# Editing a nanobody against a Pseudomonas NTF2 fold immunity protein

Target, an NTF2 fold immunity protein from Pseudomonas: MTEKNTPQEAITSFLTSMKNWESHYSEKLFSAAEEDRFDDMKAIKLAAKSALEEIFNSHCLKDKGDRRRLISVSMKESTTYDPARDKLELKSKDEKNAIFEYQQIVGLESKIRFELKNDKENIWKINTATFYDETNIKWIRWML

Starting nanobody, numbered sequentially along the chain: EVQLVESGGGLVQAGGSLRLSCVASGIILSDHVVAWYRQPPGNERDWVATIIRSHTGYADSVKGRFTVSRDNAKNTLYLQMNSLEPEDTATYYCWDFNYDIWGQGTLVTVSS

Predicted complex (target, then binder):
Amino acid sequence: MTEKNTPQEAITSFLTSMKNWESHYSEKLFSAAEEDRFDDMKAIKLAAKSALEEIFNSHCLKDKGDRRRLISVSMKESTTYDPARDKLELKSKDEKNAIFEYQQIVGLESKIRFELKNDKENIWKINTATFYDETNIKWIRWML
Amino acid sequence: EVQLVESGGGLVQAGGSLRLSCVASGIILSDHVVAWYRQPPGNERDWVATIIRSHTGYADSVKGRFTVSRDNAKNTLYLQMNSLEPEDTATYYCWDFNYDIWGQGTLVTVSS
């Protein structure tokens, strides 16, 4: 039996990596900003971008435009993702596709839908994400 | 598209006060590092004030006279300028560090 990964392992690895990335770099930026070290902030932003690109390359299918987050580190007090804090539920799965719902329990409390696909090497990766806009009763693109 | 639009500039006498506004669209301003800069008549922009989370920082030349603040419900950054001096005459810009985006600027002229 050859098993590359599971959709659960793929999404959990992504969420954990993103939490660690956001936590690490937002704190470095905050510390530099408190000391008015703007040159250091620029260097930290570039390092954060490079680190995020590696997370996306290993966890996400190639997708034009969906990576706008690469140019910004959120300064919110709580991280966007936290698999120990938030709720993750598998909604559907077949041999090529899996859909998870992810419910944030702090902040905006967004309900996020992640679609994962098997890539050409049988490794599960994120294809797209959306969140539910209750005001307009529709799913809207979520910036990872 | 991300946009920053400043307003509130004008002509004011020395000792007077003005409040500048910067309305953001396409971003949630409270999640970003944002700042005010000014460009006096001449060539260089100078840092004025920064806000990140609840922390604020100020250039020495404006400490005690200027206050930066944010209204999250209106997605708006403010600069309250008191005890204005002729040397405060400049075009004032709001800047978003996260996207490296500037507004168009608002002119403040302080007459003696």
């Amino acid at each position: 039996m050859t098993e590359k990964n599971t959709p659960q392992e793929a999404i959990t690895s992504f969420l954990t990596s993103m939490k660690n990335w956001e936590s690490h770099y937002s704190e470095k930026l905050f510390s530099a900003a408190e000391e008015d070290r703007f040159d250091d902030m620029k260097a930290i932003k570039l390092a954060a971008k490079s680190a995020l690109e590696e997370i996306f390359n290993s966890h996400c299918l190639k997708d034009k435009g969906d990576r706008r987050r690469l140019i910004s580190v959120s300064m919110k007090e709580s991280t966007t993702y936290d698999p120990a804090r938030d709720k993750l539920e598998l909604k559907s799965k077949d041999e090529k596709n899996a859909i998870f719902e992810y419910q944030q329990i702090v902040g905006l409390e967004s309900k996020i839908r992640f679609e994962l696909k098997n890539d050409k090497e049988n490794i599960w990766k994120i294809n797209t994400a959306t969140f539910y806009d209750e005001t307009n009763i529709k799913w809207i693109r979520w910036m990872l | 598209e991300v946009q920053l639009v400043e307003s509130g500039g004008g002509l004011v006498q020395a000792g007077g006060s003005l409040r500048l506004s910067c309305v953001a669209s396409g971003i949630i301003l409270s999640d970003h590092v944002v700042a005010w800069y000014r460009q006096p008549p001449g060539n260089e922009r100078d840092w004025v004030a920064t806000i990140i989370r609840s922390h604020t920082g100020y250039a020495d030349s404006v400490k005690g006279r200027f206050t930066v603040s944010r209204d999250n419900a209106k997605n708006t950054l403010y600069l309250q300028m008191n005890s204005l001096e002729p040397e405060d005459t400049a075009t004032y810009y709001c800047w978003d560090f996260n996207y490296d985006i500037w507004g168009q600027g608002t002119l403040v002229t302080v007459s003696s």

All structures and outcomes here are computed predictions, and none was checked by experiment.

## Step 1: H32R

Binder H32, in CDR1, only grazed target S72 and M75. Against the starting design, the H32R variant was predicted to bind worse. It could not be placed reliably on the target, so there were no new contacts to explain the loss. A long, charged arginine may have been hard to accommodate there. The starting sequence remained the working design.

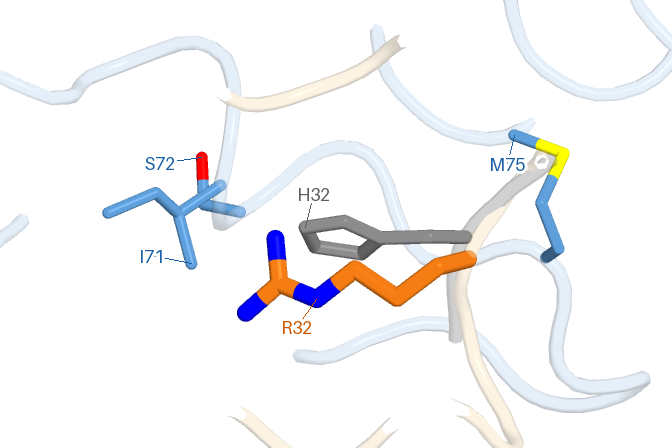
H32R beside target I71, S72 and M75, with the old side chain gray, the new one orange and target residues blue. Only one of the repeated predictions is pictured each time, with dashes for its possible hydrogen bonds; the text counts only contacts that most of the models share.

## Step 2: R53G and F97A

In CDR2, binder R53 formed a salt bridge with target E27, lay against F30 and hydrogen-bonded to the M75 backbone. In CDR3, binder F97 rested against target L29, M41 and K45, with a backbone hydrogen bond to K45.

The pair seemed to hurt predicted binding badly and was dropped. No dependable complex emerged. Removing both a charge pair and a large hydrophobic ring probably cost too much, though their shares could not be separated.

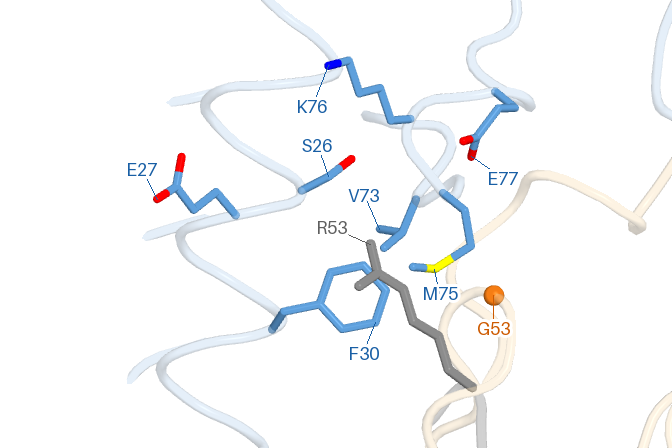
R53G near target E27, F30 and M75.

## Step 3: I52L

Binder I52, in CDR2, sat against target F30, A33 and M75. Were the binder to take on I52L, the predicted result would be a loss of binding, so isoleucine stayed. The variant's placement was uncertain. Leucine is the same size but branches farther from the backbone, which suggested that shape mattered here as well as hydrophobicity.

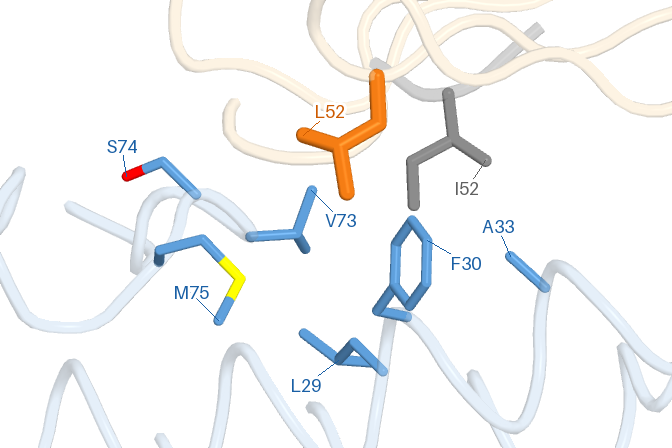
I52L among target F30, A33 and M75.

## Step 4: V33I

Binder V33, in CDR1, touched target M41 and M75. After V33I the modelled interface was plausibly more stable, and this became the working design. I33 met the same methionines, while binder Y99 lost contact with target I71. The extra carbon probably filled the space between the flexible, nonpolar methionine side chains more snugly.

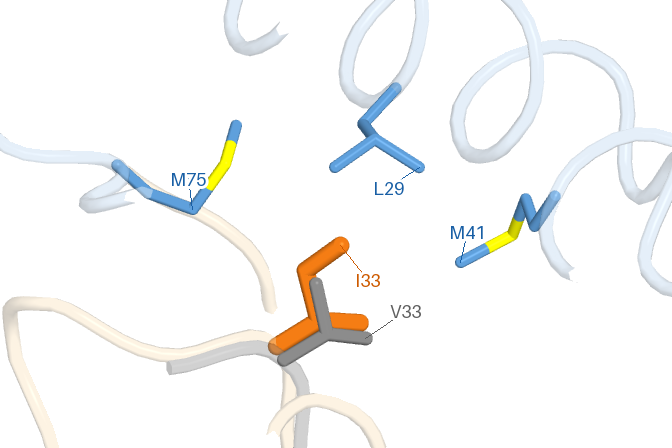
V33I with target L29, M41 and M75.

## Step 5: R53K and F97W

These edits replaced binder R53, the partner of target E27, F30 and M75, and binder F97, which lay against target L29, M41 and K45. For this variant, predicted binding was far worse, and neither edit was kept.

K53 still reached F30 and M75 but lost the E27 salt bridge despite keeping its charge. W97 retained L29 and K45, but traded nonpolar contact with M41 for a hydrogen bond to its backbone. Binder I52 also left target F30 for F38 and M41. Lysine's shorter reach, tryptophan's bulk or both may have disturbed the fit.

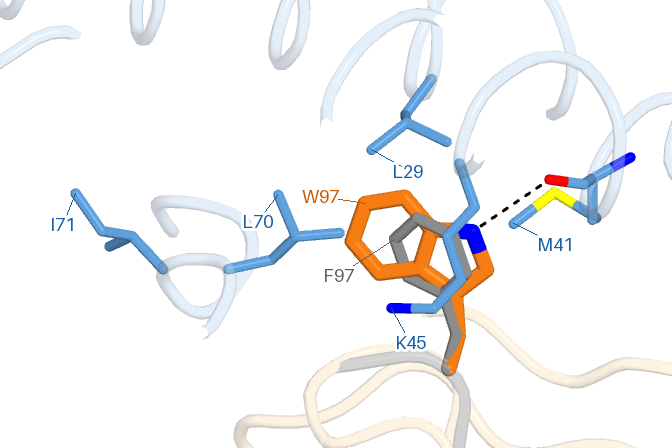
F97W near target L29, M41 and K45, with the old binder superimposed on the new pose.

## Step 6: H55Y and N98F

Binder H55, in CDR2, touched target F30 and E34. Binder N98, in CDR3, hydrogen-bonded to target S72 and the V73 backbone, and through its own backbone to K45. Compared with the working design, this variant was predicted to bind better, and both edits were carried forward.

Y55 kept the histidine's contacts and added a hydrogen bond to the E34 backbone. F98 exchanged polar bonds for close contact with target L29, K45, S72, V73 and M75. Elsewhere, binder D31 gained target S74 and binder F97 gained K42, while framework W47 lost D36 and F38, and I52 lost A33. Burying a ring in largely nonpolar surroundings may have outweighed the lost bonds, but neither edit could be credited alone.

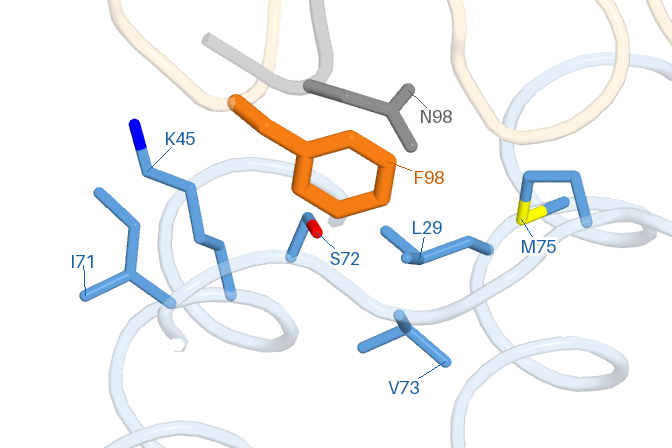
N98F among target L29, K45, S72, V73 and M75.

## Step 7: H32F and Y99L

Binder H32 brushed target S72 and M75, while Y99, in CDR3, by now had no consistent partner. The changes seemed to hurt predicted binding severely and were discarded.

F32 settled against target S72, and L99 reached L70. Binder Y55 picked up hydrogen bonds to target D36 and the A33 backbone, but D31 lost its bond to S74 and F97 lost K42. These exchanges did not clearly explain so large a drop.

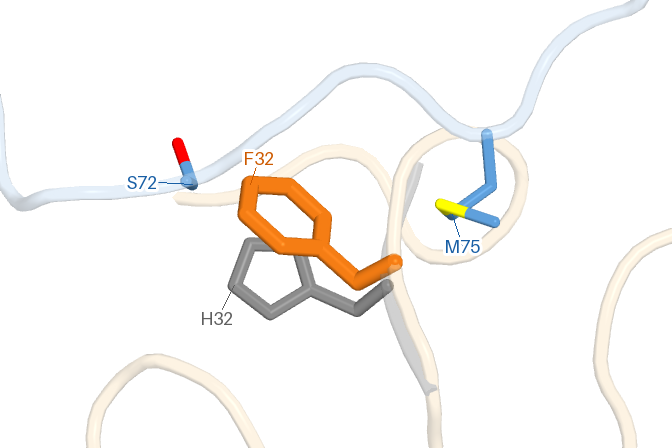
H32F beside target S72 and M75.

## Step 8: D31R and I52L

Binder D31, in CDR1, formed a salt bridge with target K76, a hydrogen bond with S74 and a backbone-to-backbone bond with M75. Binder I52 touched target F30 and M75. Adopting both edits would mean a large predicted loss of binding, so the working design stood.

R31 kept the backbone bond but put a positive charge beside K76, where repulsion was likely. L52 gained A33 and lost M75, and the salt bridge from binder R53 to target E27 disappeared. Since I52L had already fared worse alone, the charge reversal may not have been the whole cause.

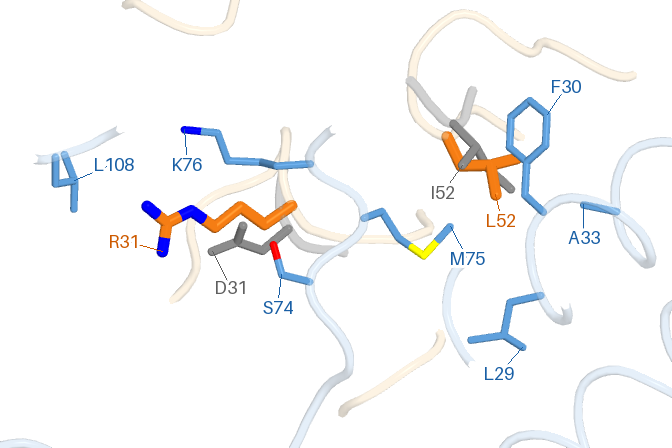
D31R and I52L with target F30, A33, S74, M75 and K76.

## Step 9: Y55N and F97A

Binder Y55 lay against target F30 and E34 and bonded to the E34 backbone. Binder F97 contacted target L29, M41, K42 and K45. With both replaced, the modelled interface was plausibly far less stable, and the edits were set aside. No trustworthy binding arrangement was found. Small side chains presumably could not cover the helical surface that the rings had covered.

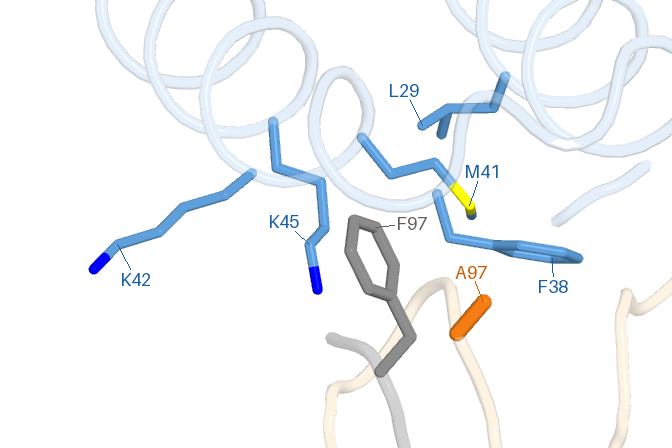
F97A near target L29, M41, K42 and K45.

## Step 10: I52P and F97S

Binder I52 rested on target F30 and M75, and F97 on target L29, M41, K42 and K45. This variant was predicted to bind far worse and was not retained. Its position on the target was unresolved. Proline could have distorted CDR2, and serine offered a small polar group to a largely nonpolar site. Either might have been enough.

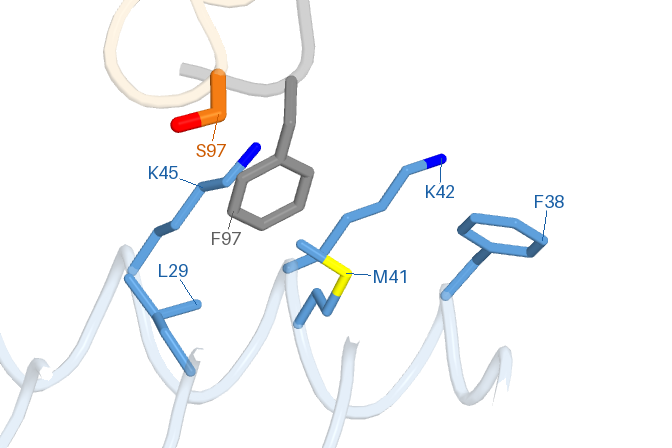
F97S near target L29, M41, K42 and K45.

## Step 11: Y55N and F98Y

Binder Y55 covered target F30 and E34, while F98 nestled among target L29, K45, S72, V73 and M75. Set against the working design, the variant's predicted binding was judged much worse, and it was dropped. It gave no reliable complex. The hydroxyl on Y98 may have been awkward to bury, but losing the ring at position 55 could equally have accounted for the result.

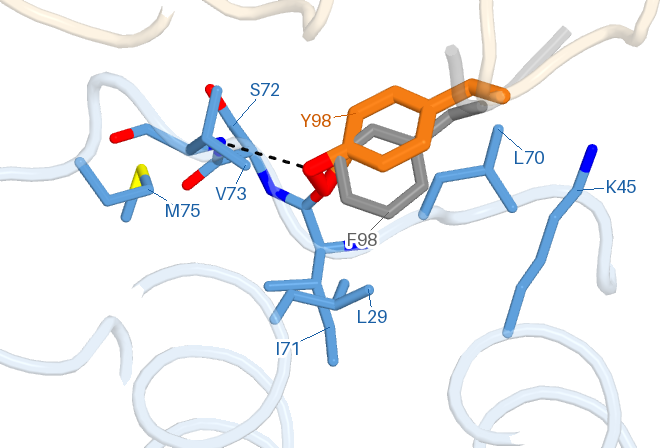
F98Y among target L29, K45, S72, V73 and M75.

## Step 12: F98Q and Y99G

Binder F98 filled the site around target L29, V73 and M75, whereas Y99 had no lasting contact. The pair seemed to hurt predicted binding and was not carried forward.

Q98 bonded to target K45 and the V73 backbone, much as the original asparagine had, but lost the ring's nonpolar contacts. G99 only skimmed K45, and binder D31 lost target S74. This fitted a preference for hydrophobic bulk at position 98, although glycine may also have loosened CDR3.

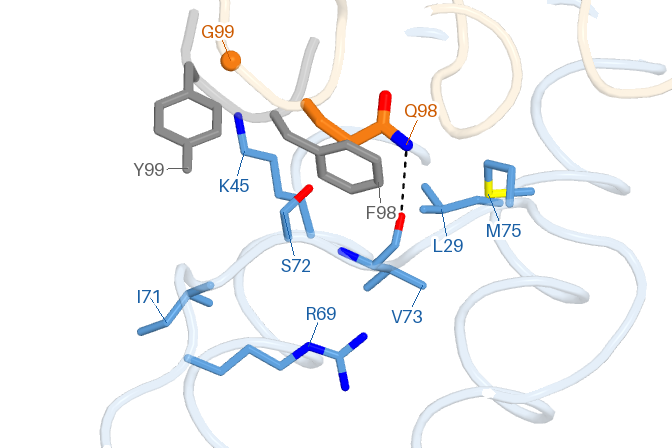
F98Q and Y99G with target L29, K45, S72, V73 and M75.

## Step 13: D31M and I52V

Binder D31 made its salt bridge to target K76 and its hydrogen bonds to S74 and the M75 backbone. Binder I52 contacted target F30 and M75. Were the binder to take both edits, the predicted result would be improved binding, so this became the working design.

M31 gave up the salt bridge and the S74 bond, kept the backbone bond, and lay against target K76 and L108. V52 retained F30 and M75. Methionine may have suited leucine and the lysine's hydrocarbon stem, while valine preserved the branching next to the backbone that I52L had removed. Which edit drove the gain was unresolved.

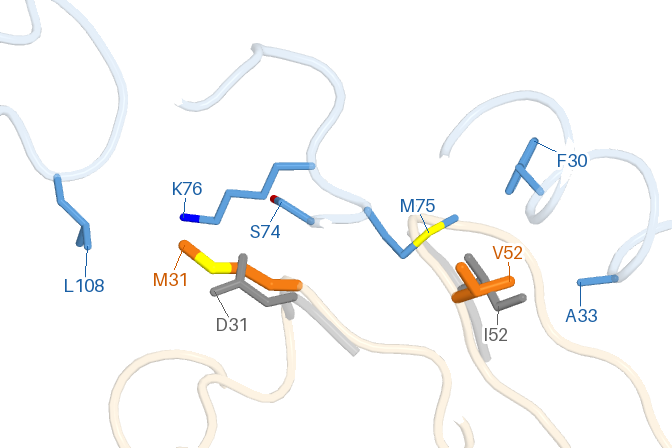
D31M and I52V with target F30, M75, K76 and L108.

## Step 14: M31L and F97Y

Binder M31 touched target K76 and L108 and bonded to the M75 backbone. Binder F97 sat against target L29, M41, K42 and K45. After these edits the predicted interface was plausibly much less stable, and both were rejected. The binder could not be positioned with confidence. Leucine may have lacked methionine's reach, or the added hydroxyl may have crowded the site around position 97.

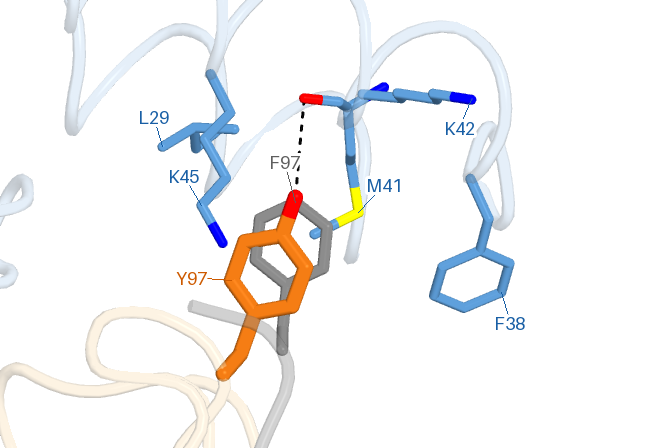
F97Y near target L29, M41, K42 and K45.

## Step 15: R53T and W95Q

Binder R53 paired with target E27, touched F30 and E77, and bonded to the M75 backbone. Binder W95, in CDR3, had no regular target contact. This variant was expected to bind far worse, leaving the working design unchanged.

T53 kept only F30, and Q95 hardly reached K45. The binder shifted, with M31, I33 and V52 all losing target M75 as CDR1 met L70 and S72. Threonine probably could not replace arginine as an anchor, though W95 may also have supported the binder's own loops.

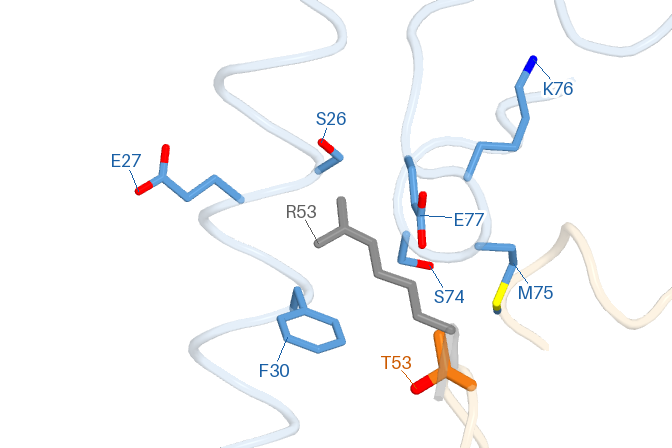
R53T near target E27, F30, M75 and E77.

## Step 16: Y55N

Binder Y55 lay against target F30 and E34 in the working design. By comparison, the Y55N variant's predicted binding was judged far worse, so tyrosine stayed. No credible complex was obtained. This isolated an edit shared by steps 9 and 11, whose losses therefore said little about F97A or F98Y. Asparagine probably lacked the broad, flat surface that histidine and tyrosine offered this helix.

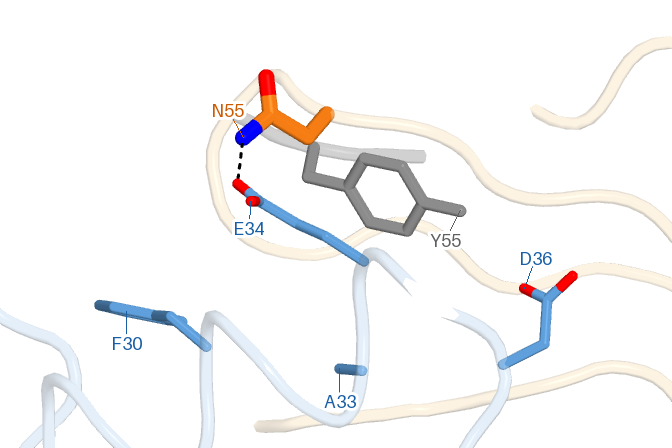
Y55N beside target F30, A33, E34 and D36.

## Step 17: S30R and Y55F

Binder S30, in CDR1, made only glancing contact with target K76, while Y55 touched target F30 and E34. The combination seemed to hurt predicted binding greatly and was discarded.

R30 found no stable partner. F55 kept E34 but exchanged F30 for A33, and binder R53 lost target E77. A polar group on the ring may have helped position it, or the new positive charge may have been unwelcome near K76. The contacts did not settle which.

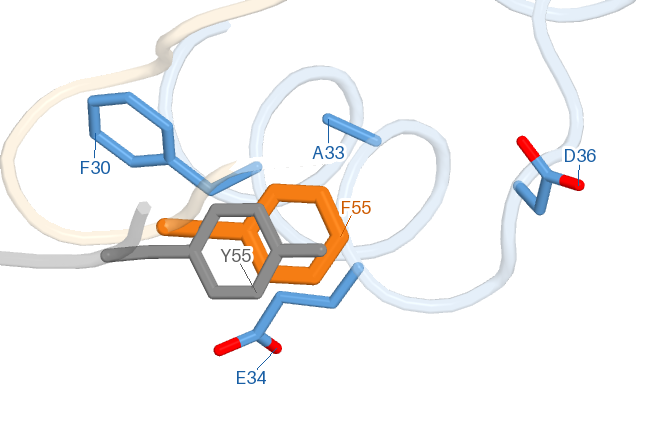
Y55F beside target F30, A33, E34 and D36.

## Step 18: R53N and F97Y

Binder R53 engaged target E27, F30, M75 and E77, and binder F97 met target L29, M41, K42 and K45. Taking on both edits would bring a large predicted loss of binding, and neither was kept. The modelled placement was unreliable. Asparagine could not supply the salt bridge, and tyrosine may again have fitted poorly, but the effects were inseparable.

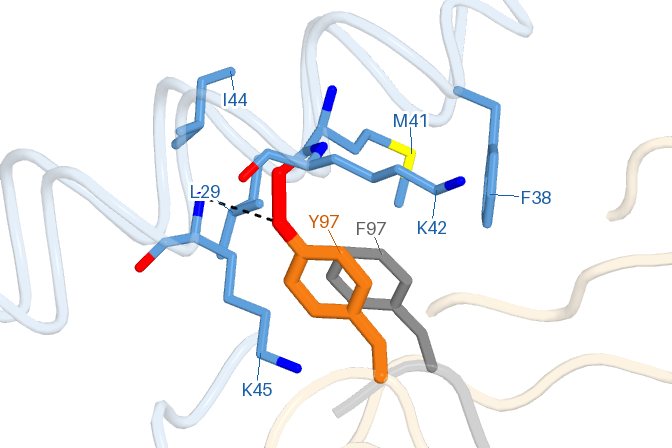
F97Y with target L29, M41, K42, I44 and K45.

## The resulting design

The best design was the one from step 13, carrying D31M, V33I, I52V, H55Y and N98F. It was predicted to bind far better than the start, with a confidently modelled interface.

Final sequence: EVQLVESGGGLVQAGGSLRLSCVASGIILSMHIVAWYRQPPGNERDWVATIVRSYTGYADSVKGRFTVSRDNAKNTLYLQMNSLEPEDTATYYCWDFFYDIWGQGTLVTVSS

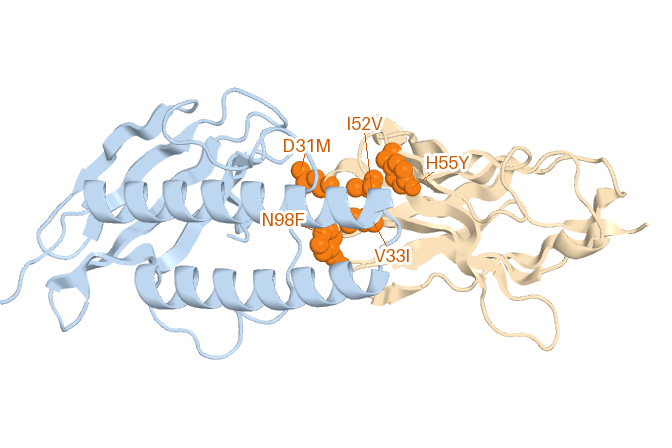
The whole final complex, with the target pale blue, the binder pale orange and side chains that differ from the start as orange spheres.

## What the target wants from a binder

The predictions favored close hydrophobic contact around target M75 and the neighboring helices. That meant isoleucine at binder position 33 against M41 and M75, valine or isoleucine at 52 against F30 and M75, and phenylalanines at 97 and 98 around L29 and K45. Methionine at 31 suited K76 and L108 while keeping the backbone bond to M75.

They also favored arginine at binder 53 for its reach to target E27 and the M75 backbone, and a ring bearing a polar group, such as tyrosine, at 55 against F30 and E34. Every variant that replaced R53 or F97 was predicted to bind far worse, although each carried a second edit.

The clearest changes to avoid, each unfavorable alone in the predictions, were H32R, I52L and especially Y55N. Paired edits gave weaker evidence against added positive charge near target K76 and polar side chains at binder 98.